Biochemist: The target is an HTH hxlR-type domain-containing protein from Eubacteriales: MEQTELEEFIESIRSSDISGECSVKRALDVVGGKWKLNILTLIVQLDTVRFNEMKRRLYGITNTMLTNSLKELEADKLIKRTQYNEMPLRVEYSLTEKGKSILPVLLELSKWWKQYTTDI

The starting binder is a nanobody: EVQLLESGGGEVQPGGSLRLSCAASGFTFSEYFMSWYRQAPGKQREWVSTILDNGDTLYAESVKGRFTISRDNAKNTLYLQMSSLRAEDTAVYYCAAIDVLEYDDDISDPGTWQYWGQGTLVTVKP

In silico complex, binder last:
Amino acid sequence: MEQTELEEFIESIRSSDISGECSVKRALDVVGGKWKLNILTLIVQLDTVRFNEMKRRLYGITNTMLTNSLKELEADKLIKRTQYNEMPLRVEYSLTEKGKSILPVLLELSKWWKQYTTDI
Amino acid sequence: EVQLLESGGGEVQPGGSLRLSCAASGFTFSEYFMSWYRQAPGKQREWVSTILDNGDTLYAESVKGRFTISRDNAKNTLYLQMSSLRAEDTAVYYCAAIDVLEYDDDISDPGTWQYWGQGTLVTVKP
């Protein structure tokens, strides 16, 4: 990140209403919750994935938890549901371009967290 | 509570027609794939037809051209118009539903479907 971009971001925080909405909080609301990052990460690993494969891979998730998480991710346009009208009919989930664009952001968050990792 | 209630079964002569209905409640009907299955005595439950949330239809080969699936989202009702009925169409007919988000694959596997009705008997006389 350019030093100028960071200074502008800090200034935007200083000038904003703390009780109001900010872009970082909105972004975290979009990918937050117990399962959404796990689902996004799984789709990165598998490229496309079907509902039952997600259920098998996401230990402890219920149908209701998975359905609600997919509904939210689709509503936020991070994933897309593709229906193949052939026999057998199948449905797959994949990342949208918007969904893929969050990965560099997650990388920076991971780098920041690793700065606090102490040697054993 | 989710409910699927079939009606319209009965006795009919070969070559005759019947219209089955399935009244649905307890879920957002327009967000579901809806299906008809049937089970003849001593046989496994068999896929008949499915109508998707967008209205697209799929049919088992044995009923193509004779059966028409339809849905009325305003009335939360699934229909099966059966014509040119044959003795092998004698079965209990079941309505089934799944949330489009939960559908994976394998439209013809009874294990795919979330909710089932109690069934309505169709008898085509020999």

Where do they meet?

Structural biologist: The binder's CDR3 loop lies against target helices bearing Phe51, Asn52, Thr67 and Lys71, strands bearing Arg81, Val91 and Tyr93, and the loop residue Arg50. CDR1 and CDR2 gather around target Leu89, in another loop. Numbering is sequential along each chain, rather than by an antibody scheme. All structures and outcomes here are computed predictions, plausible but unverified by measurement.

Biochemist: How does p.Glu102Ile affect the favourability of binding?

Structural biologist: It is predicted to go down. In CDR3, Glu102 rests against target Phe51 and hydrogen-bonds to target Asn63 and Thr67. Isoleucine keeps only the Phe51 contact. Its branched shape may fit poorly, though the contacts don't establish the cause.

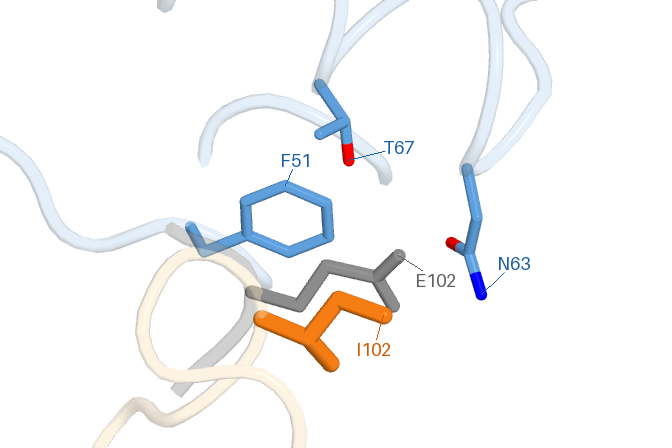
The p.Glu102Ile edit, with the old side chain gray, the new one orange, and target Phe51, Asn63 and Thr67 blue. These views use one predicted model apiece and draw its polar contacts as dashes; only those that persist from model to model count as bonds in the text.

Biochemist: True or false: p.Tyr103Met would outperform the incumbent, our best design so far.

Structural biologist: False, it is expected to underperform. Tyr103 in CDR3 lies against target Leu89, Arg90 and Val91 and hydrogen-bonds to the Leu89 backbone. The mutant cannot be placed reliably; a flexible chain may be a poor substitute for the ring.

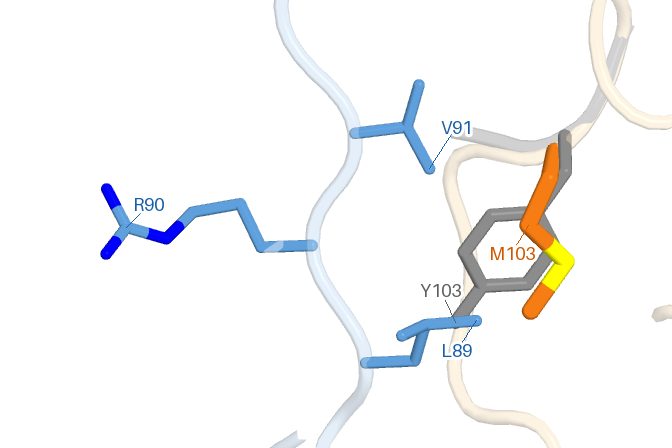
The p.Tyr103Met edit beside target Leu89, Arg90 and Val91.

Biochemist: Would you keep p.Glu102Ala or drop it?

Structural biologist: Keep it; predicted binding improves, making this the incumbent. Alanine still touches target Phe51, and binder Asp99 gains contact with target Thr67. Glutamate's hydrogen bonds thus look dispensable, and the contrast with isoleucine suggests that small size helps.

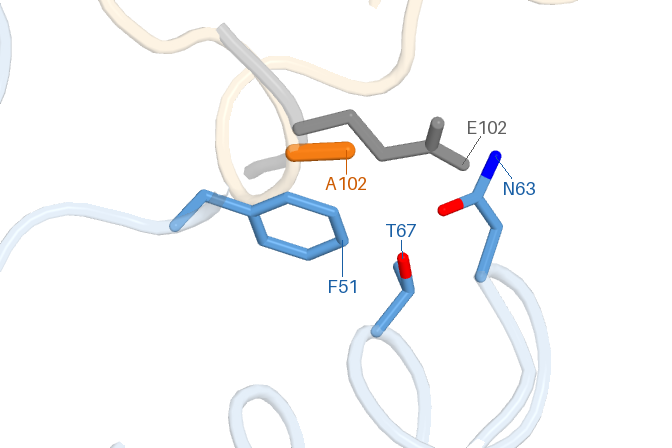
The p.Glu102Ala edit beside target Phe51, Asn63 and Thr67.

Biochemist: What does p.Leu58Phe/p.Asp105Gly do to affinity?

Structural biologist: Computed affinity goes up, and both edits carry forward. In CDR2, the incumbent's Leu58 has no steady partner, whereas phenylalanine reaches target Met87. In CDR3, glycine gives up aspartate's salt bridge to target Arg50 and its packing against target Arg90. Binder Asp106 and Ile107 gain contacts along target Met87 to Leu89, while Tyr103 loses target Arg90 and Asp104 loses a backbone hydrogen bond to target Val91. Neither edit can be credited alone.

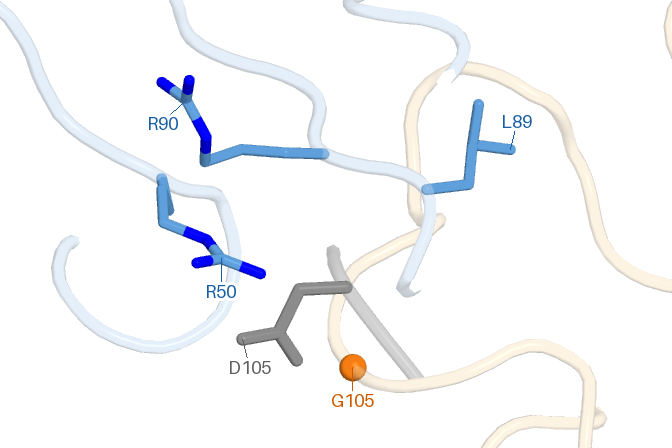
The p.Asp105Gly edit beside target Arg50, Leu89 and Arg90.

Biochemist: True or false: p.Leu101Glu would beat the incumbent.

Structural biologist: False, it is predicted to bind less well. Leu101 in CDR3 sits against target Thr67 and Lys71, its backbone hydrogen-bonded to target Tyr93. Glutamate loses the Thr67 contact and forms a salt bridge with target Arg81, but also approaches target Glu74. That repulsion may outweigh both this bridge and a new one between binder Asp99 and target Lys71.

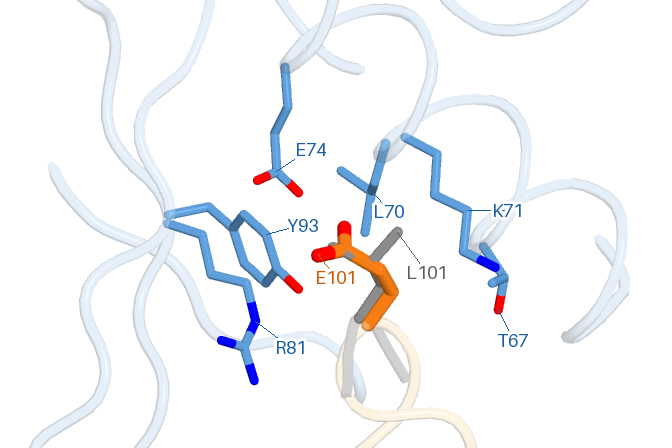
The p.Leu101Glu edit among target Thr67, Lys71, Glu74, Arg81 and Tyr93.

Biochemist: Keep or drop p.Phe33Asp?

Structural biologist: Drop it; modelled binding suffers badly. Phe33 in CDR1 covers target Leu89, and the mutant has no dependable pose. A small, charged side chain probably cannot replace that hydrophobic contact.

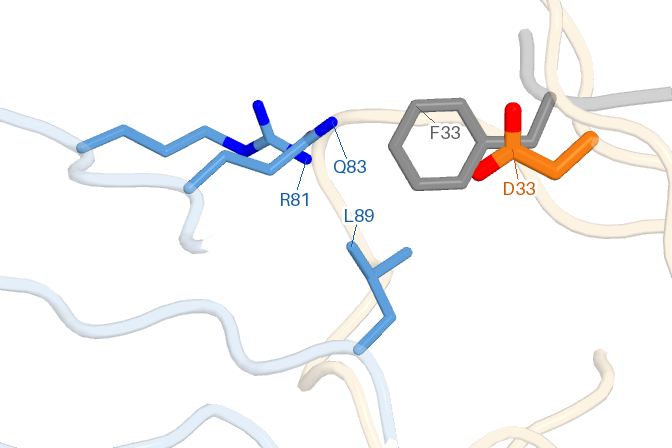
The p.Phe33Asp edit beside target Arg81, Gln83 and Leu89.

Biochemist: How does binding respond to p.Leu52Phe/p.Asp104Thr?

Structural biologist: Its predicted strength falls sharply. Binder Leu52 in CDR2 touches target Leu89. Asp104 in CDR3 forms a salt bridge with target Arg50 and a hydrogen bond to the backbone of target Asn52. Threonine lacks the charge for that bridge, but the mutant's placement is uncertain and either edit could be responsible.

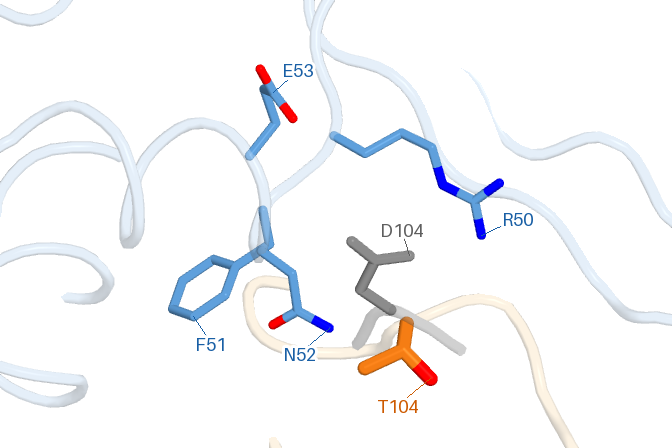
The p.Asp104Thr edit, laid onto the earlier design's pose, beside target Arg50, Phe51, Asn52 and Glu53.

Biochemist: True or false: p.Asp104Lys/p.Asp106Ser would outperform the incumbent.

Structural biologist: False, it is expected to fall far short. Lysine would put positive charge where aspartate pairs with target Arg50, while serine replaces a CDR3 residue that touches target Pro88. Repulsion is plausible, but with paired edits and no trustworthy pose, it remains an inference.

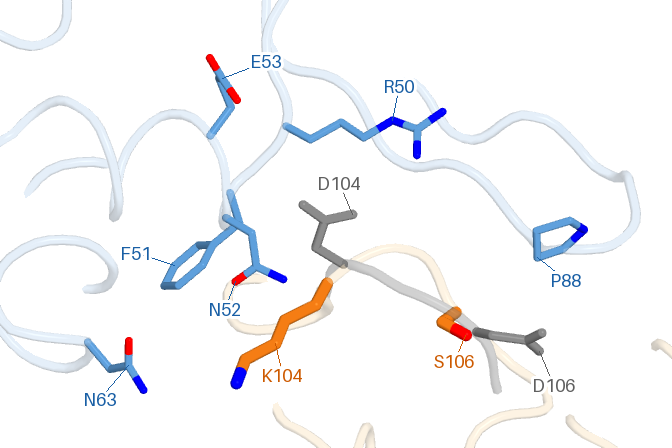
The p.Asp104Lys/p.Asp106Ser edits with target Arg50, Phe51, Asn52 and Pro88.

Biochemist: Would you keep p.Tyr103Met on the present incumbent?

Structural biologist: Drop it; predicted binding suffers here too. Methionine retains tyrosine's contacts with target Leu89 and Val91 but loses the hydrogen bond, and binder Asp106 leaves target Pro88. New CDR2 contacts with target Gln83, Asn85 and Glu86 apparently don't compensate.

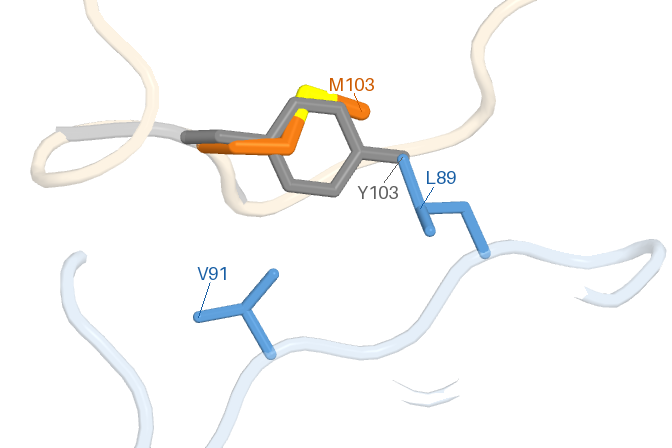
The p.Tyr103Met edit beside target Leu89 and Val91.

Biochemist: How does p.Tyr103Phe affect the favourability of binding?

Structural biologist: It is essentially unaffected in the prediction, so tyrosine stays. Like methionine, phenylalanine touches target Leu89 and Val91 without the hydrogen bond, and brings similar shifts elsewhere. The comparison suggests that the aromatic ring matters more than the hydroxyl.

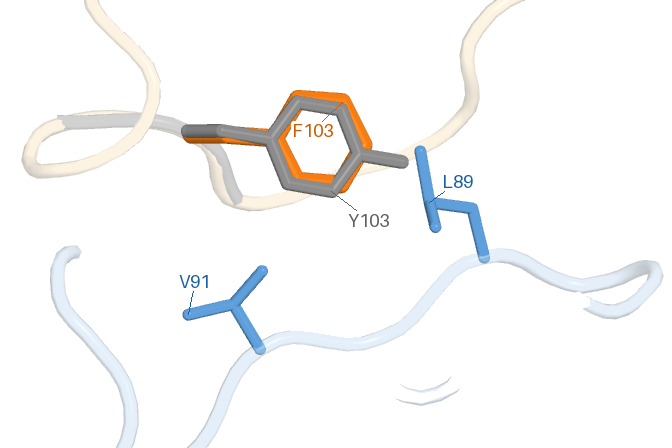
The p.Tyr103Phe edit beside target Leu89 and Val91.

Biochemist: True or false: p.Asp104Trp would bind better than the incumbent.

Structural biologist: False, its computed binding is far weaker. Tryptophan is bulky and cannot form aspartate's salt bridge with target Arg50, and no reliable arrangement emerges. This mutant isolates binder position 104, suggesting that a compact acid suits that spot.

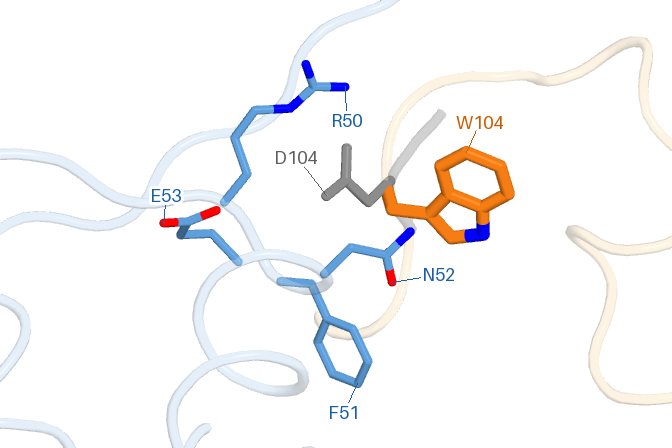
The p.Asp104Trp edit beside target Arg50, Phe51, Asn52 and Glu53.

Biochemist: Keep or drop p.Phe33Tyr/p.Tyr103Lys?

Structural biologist: Drop it; expected binding suffers greatly. Both original rings lean on target Leu89, and the mutant's position is unresolved. Replacing a ring with charged lysine may spoil that hydrophobic packing, but the added hydroxyl at binder position 33 could also contribute.

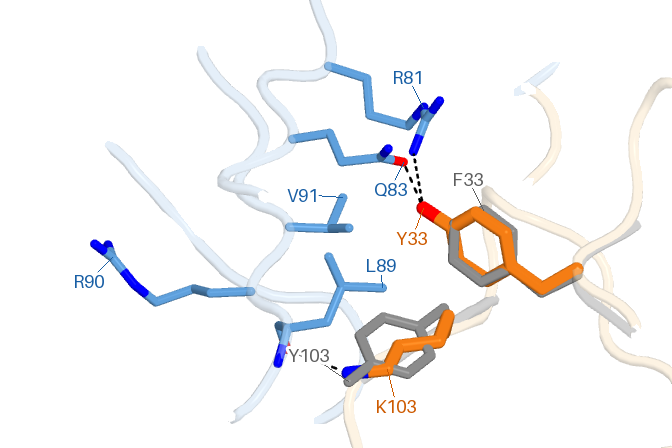
The p.Phe33Tyr/p.Tyr103Lys edits with target Arg81, Gln83, Leu89, Arg90 and Val91.

Biochemist: What happens to affinity with p.Leu101Phe?

Structural biologist: It is predicted to go up, and this mutant becomes the incumbent. Where leucine touches target Thr67 and Lys71, phenylalanine nestles among target Leu70, Lys71, Glu74, Arg81 and Tyr93, keeping the backbone hydrogen bond to Tyr93. The ring probably fills the space between helix and strands without glutamate's charge conflict. Elsewhere, binder Asp99 forms a salt bridge with target Lys71, and CDR2 gains contacts with target Gln83 and Asn85, although Asp106 loses target Pro88.

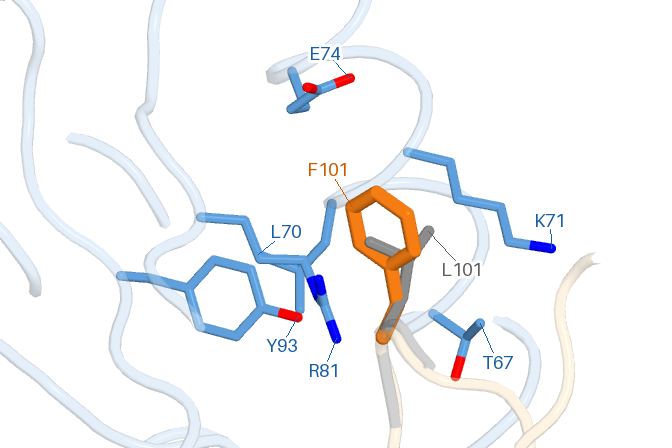
The p.Leu101Phe edit among target Thr67, Leu70, Lys71, Glu74, Arg81 and Tyr93.

Biochemist: True or false: p.Tyr103Phe/p.Gly111Asp would outperform that incumbent.

Structural biologist: False, the prediction is roughly a tie, so neither edit is adopted. Phenylalanine stays against target Leu89 but loses the hydrogen bond and the contact with target Val91. Position 111 in CDR3 has no stable target partner as either glycine or aspartate.

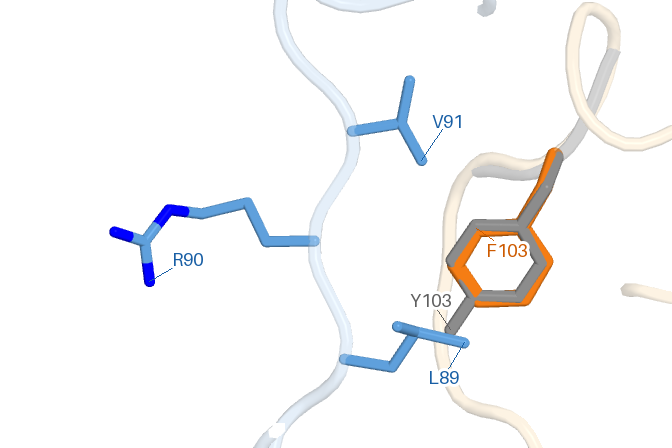
The p.Tyr103Phe edit beside target Leu89, Arg90 and Val91.

Biochemist: Would you keep p.Asp56Pro/p.Tyr103Arg?

Structural biologist: Drop it; modelled binding is much worse. In CDR2, proline rests against target Asn85, which aspartate only grazes, and binder Asn54 gains a hydrogen bond to target Gln83. Arginine, however, merely brushes target Phe51 and Leu89, losing tyrosine's packing and hydrogen bond. That loss is a likely cause, though proline may share the blame.

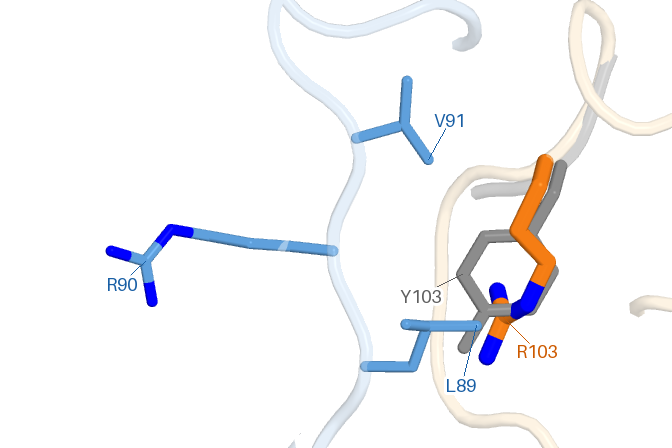
The p.Tyr103Arg edit beside target Leu89, Arg90 and Val91.

Biochemist: How does p.Gly105Val affect binding strength?

Structural biologist: It is predicted to be about the same, so glycine stays. Glycine skims target Arg50 and Leu89, while valine settles against target Arg50 and Arg90. Binder Tyr103 regains target Arg90 and Asp104 its backbone bond to target Val91, but Ile107 loses target Leu89. These changes may cancel out.

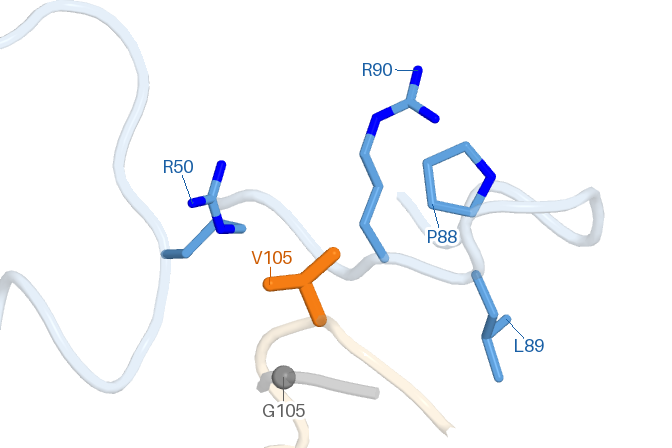
The p.Gly105Val edit beside target Arg50, Pro88, Leu89 and Arg90.

Biochemist: Keep or drop p.Asn54Leu?

Structural biologist: Either way; computed binding hardly shifts, and the incumbent stands. Asn54 in CDR2 only just reaches target Asn85, and leucine makes no lasting contact. Binder Asp56 gains packing and a hydrogen bond with target Asn85, without evident benefit.

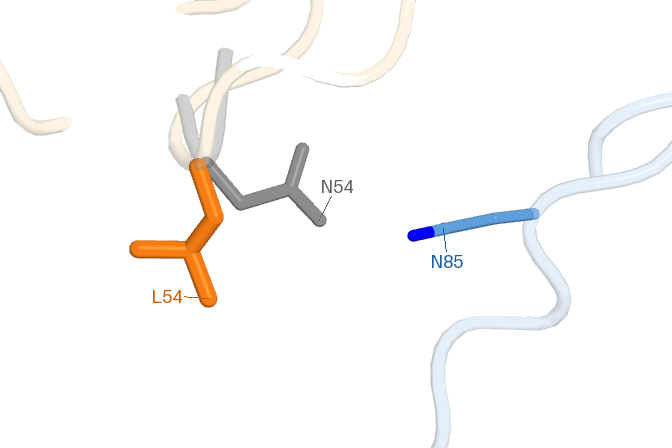
The p.Asn54Leu edit near target Asn85.

Biochemist: Which design is best overall?

Structural biologist: The one carrying p.Leu58Phe/p.Leu101Phe/p.Glu102Ala/p.Asp105Gly. It is predicted to bind far better than the start, with a confidently modelled interface. Its sequence is: EVQLLESGGGEVQPGGSLRLSCAASGFTFSEYFMSWYRQAPGKQREWVSTILDNGDTFYAESVKGRFTISRDNAKNTLYLQMSSLRAEDTAVYYCAAIDVFAYDGDISDPGTWQYWGQGTLVTVKP

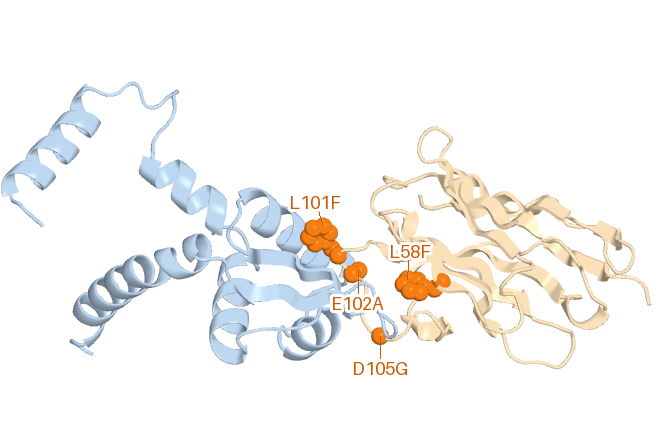
The whole final complex, target pale blue and binder pale orange, with side chains that differ from the start as orange spheres.

Biochemist: What does this target want from a binder?

Structural biologist: The predictions favour an interface carried by CDR3: phenylalanine at 101 between the target's helix and strands, small alanine at 102 against target Phe51, an aromatic ring at 103 over target Leu89, and aspartate at 104 paired with target Arg50. Binder Phe33, Leu52, Phe58 and Ile107 add hydrophobic cover over target Met87 and Leu89, although Phe58's benefit is only seen together with Gly105. Binder positions 54, 105 and 111 appear more tolerant.

The predictions argue against acidic side chains at binder positions 33 and 101, isoleucine at 102, flexible or positively charged replacements for the ring at 103, and giving up the aspartate at 104.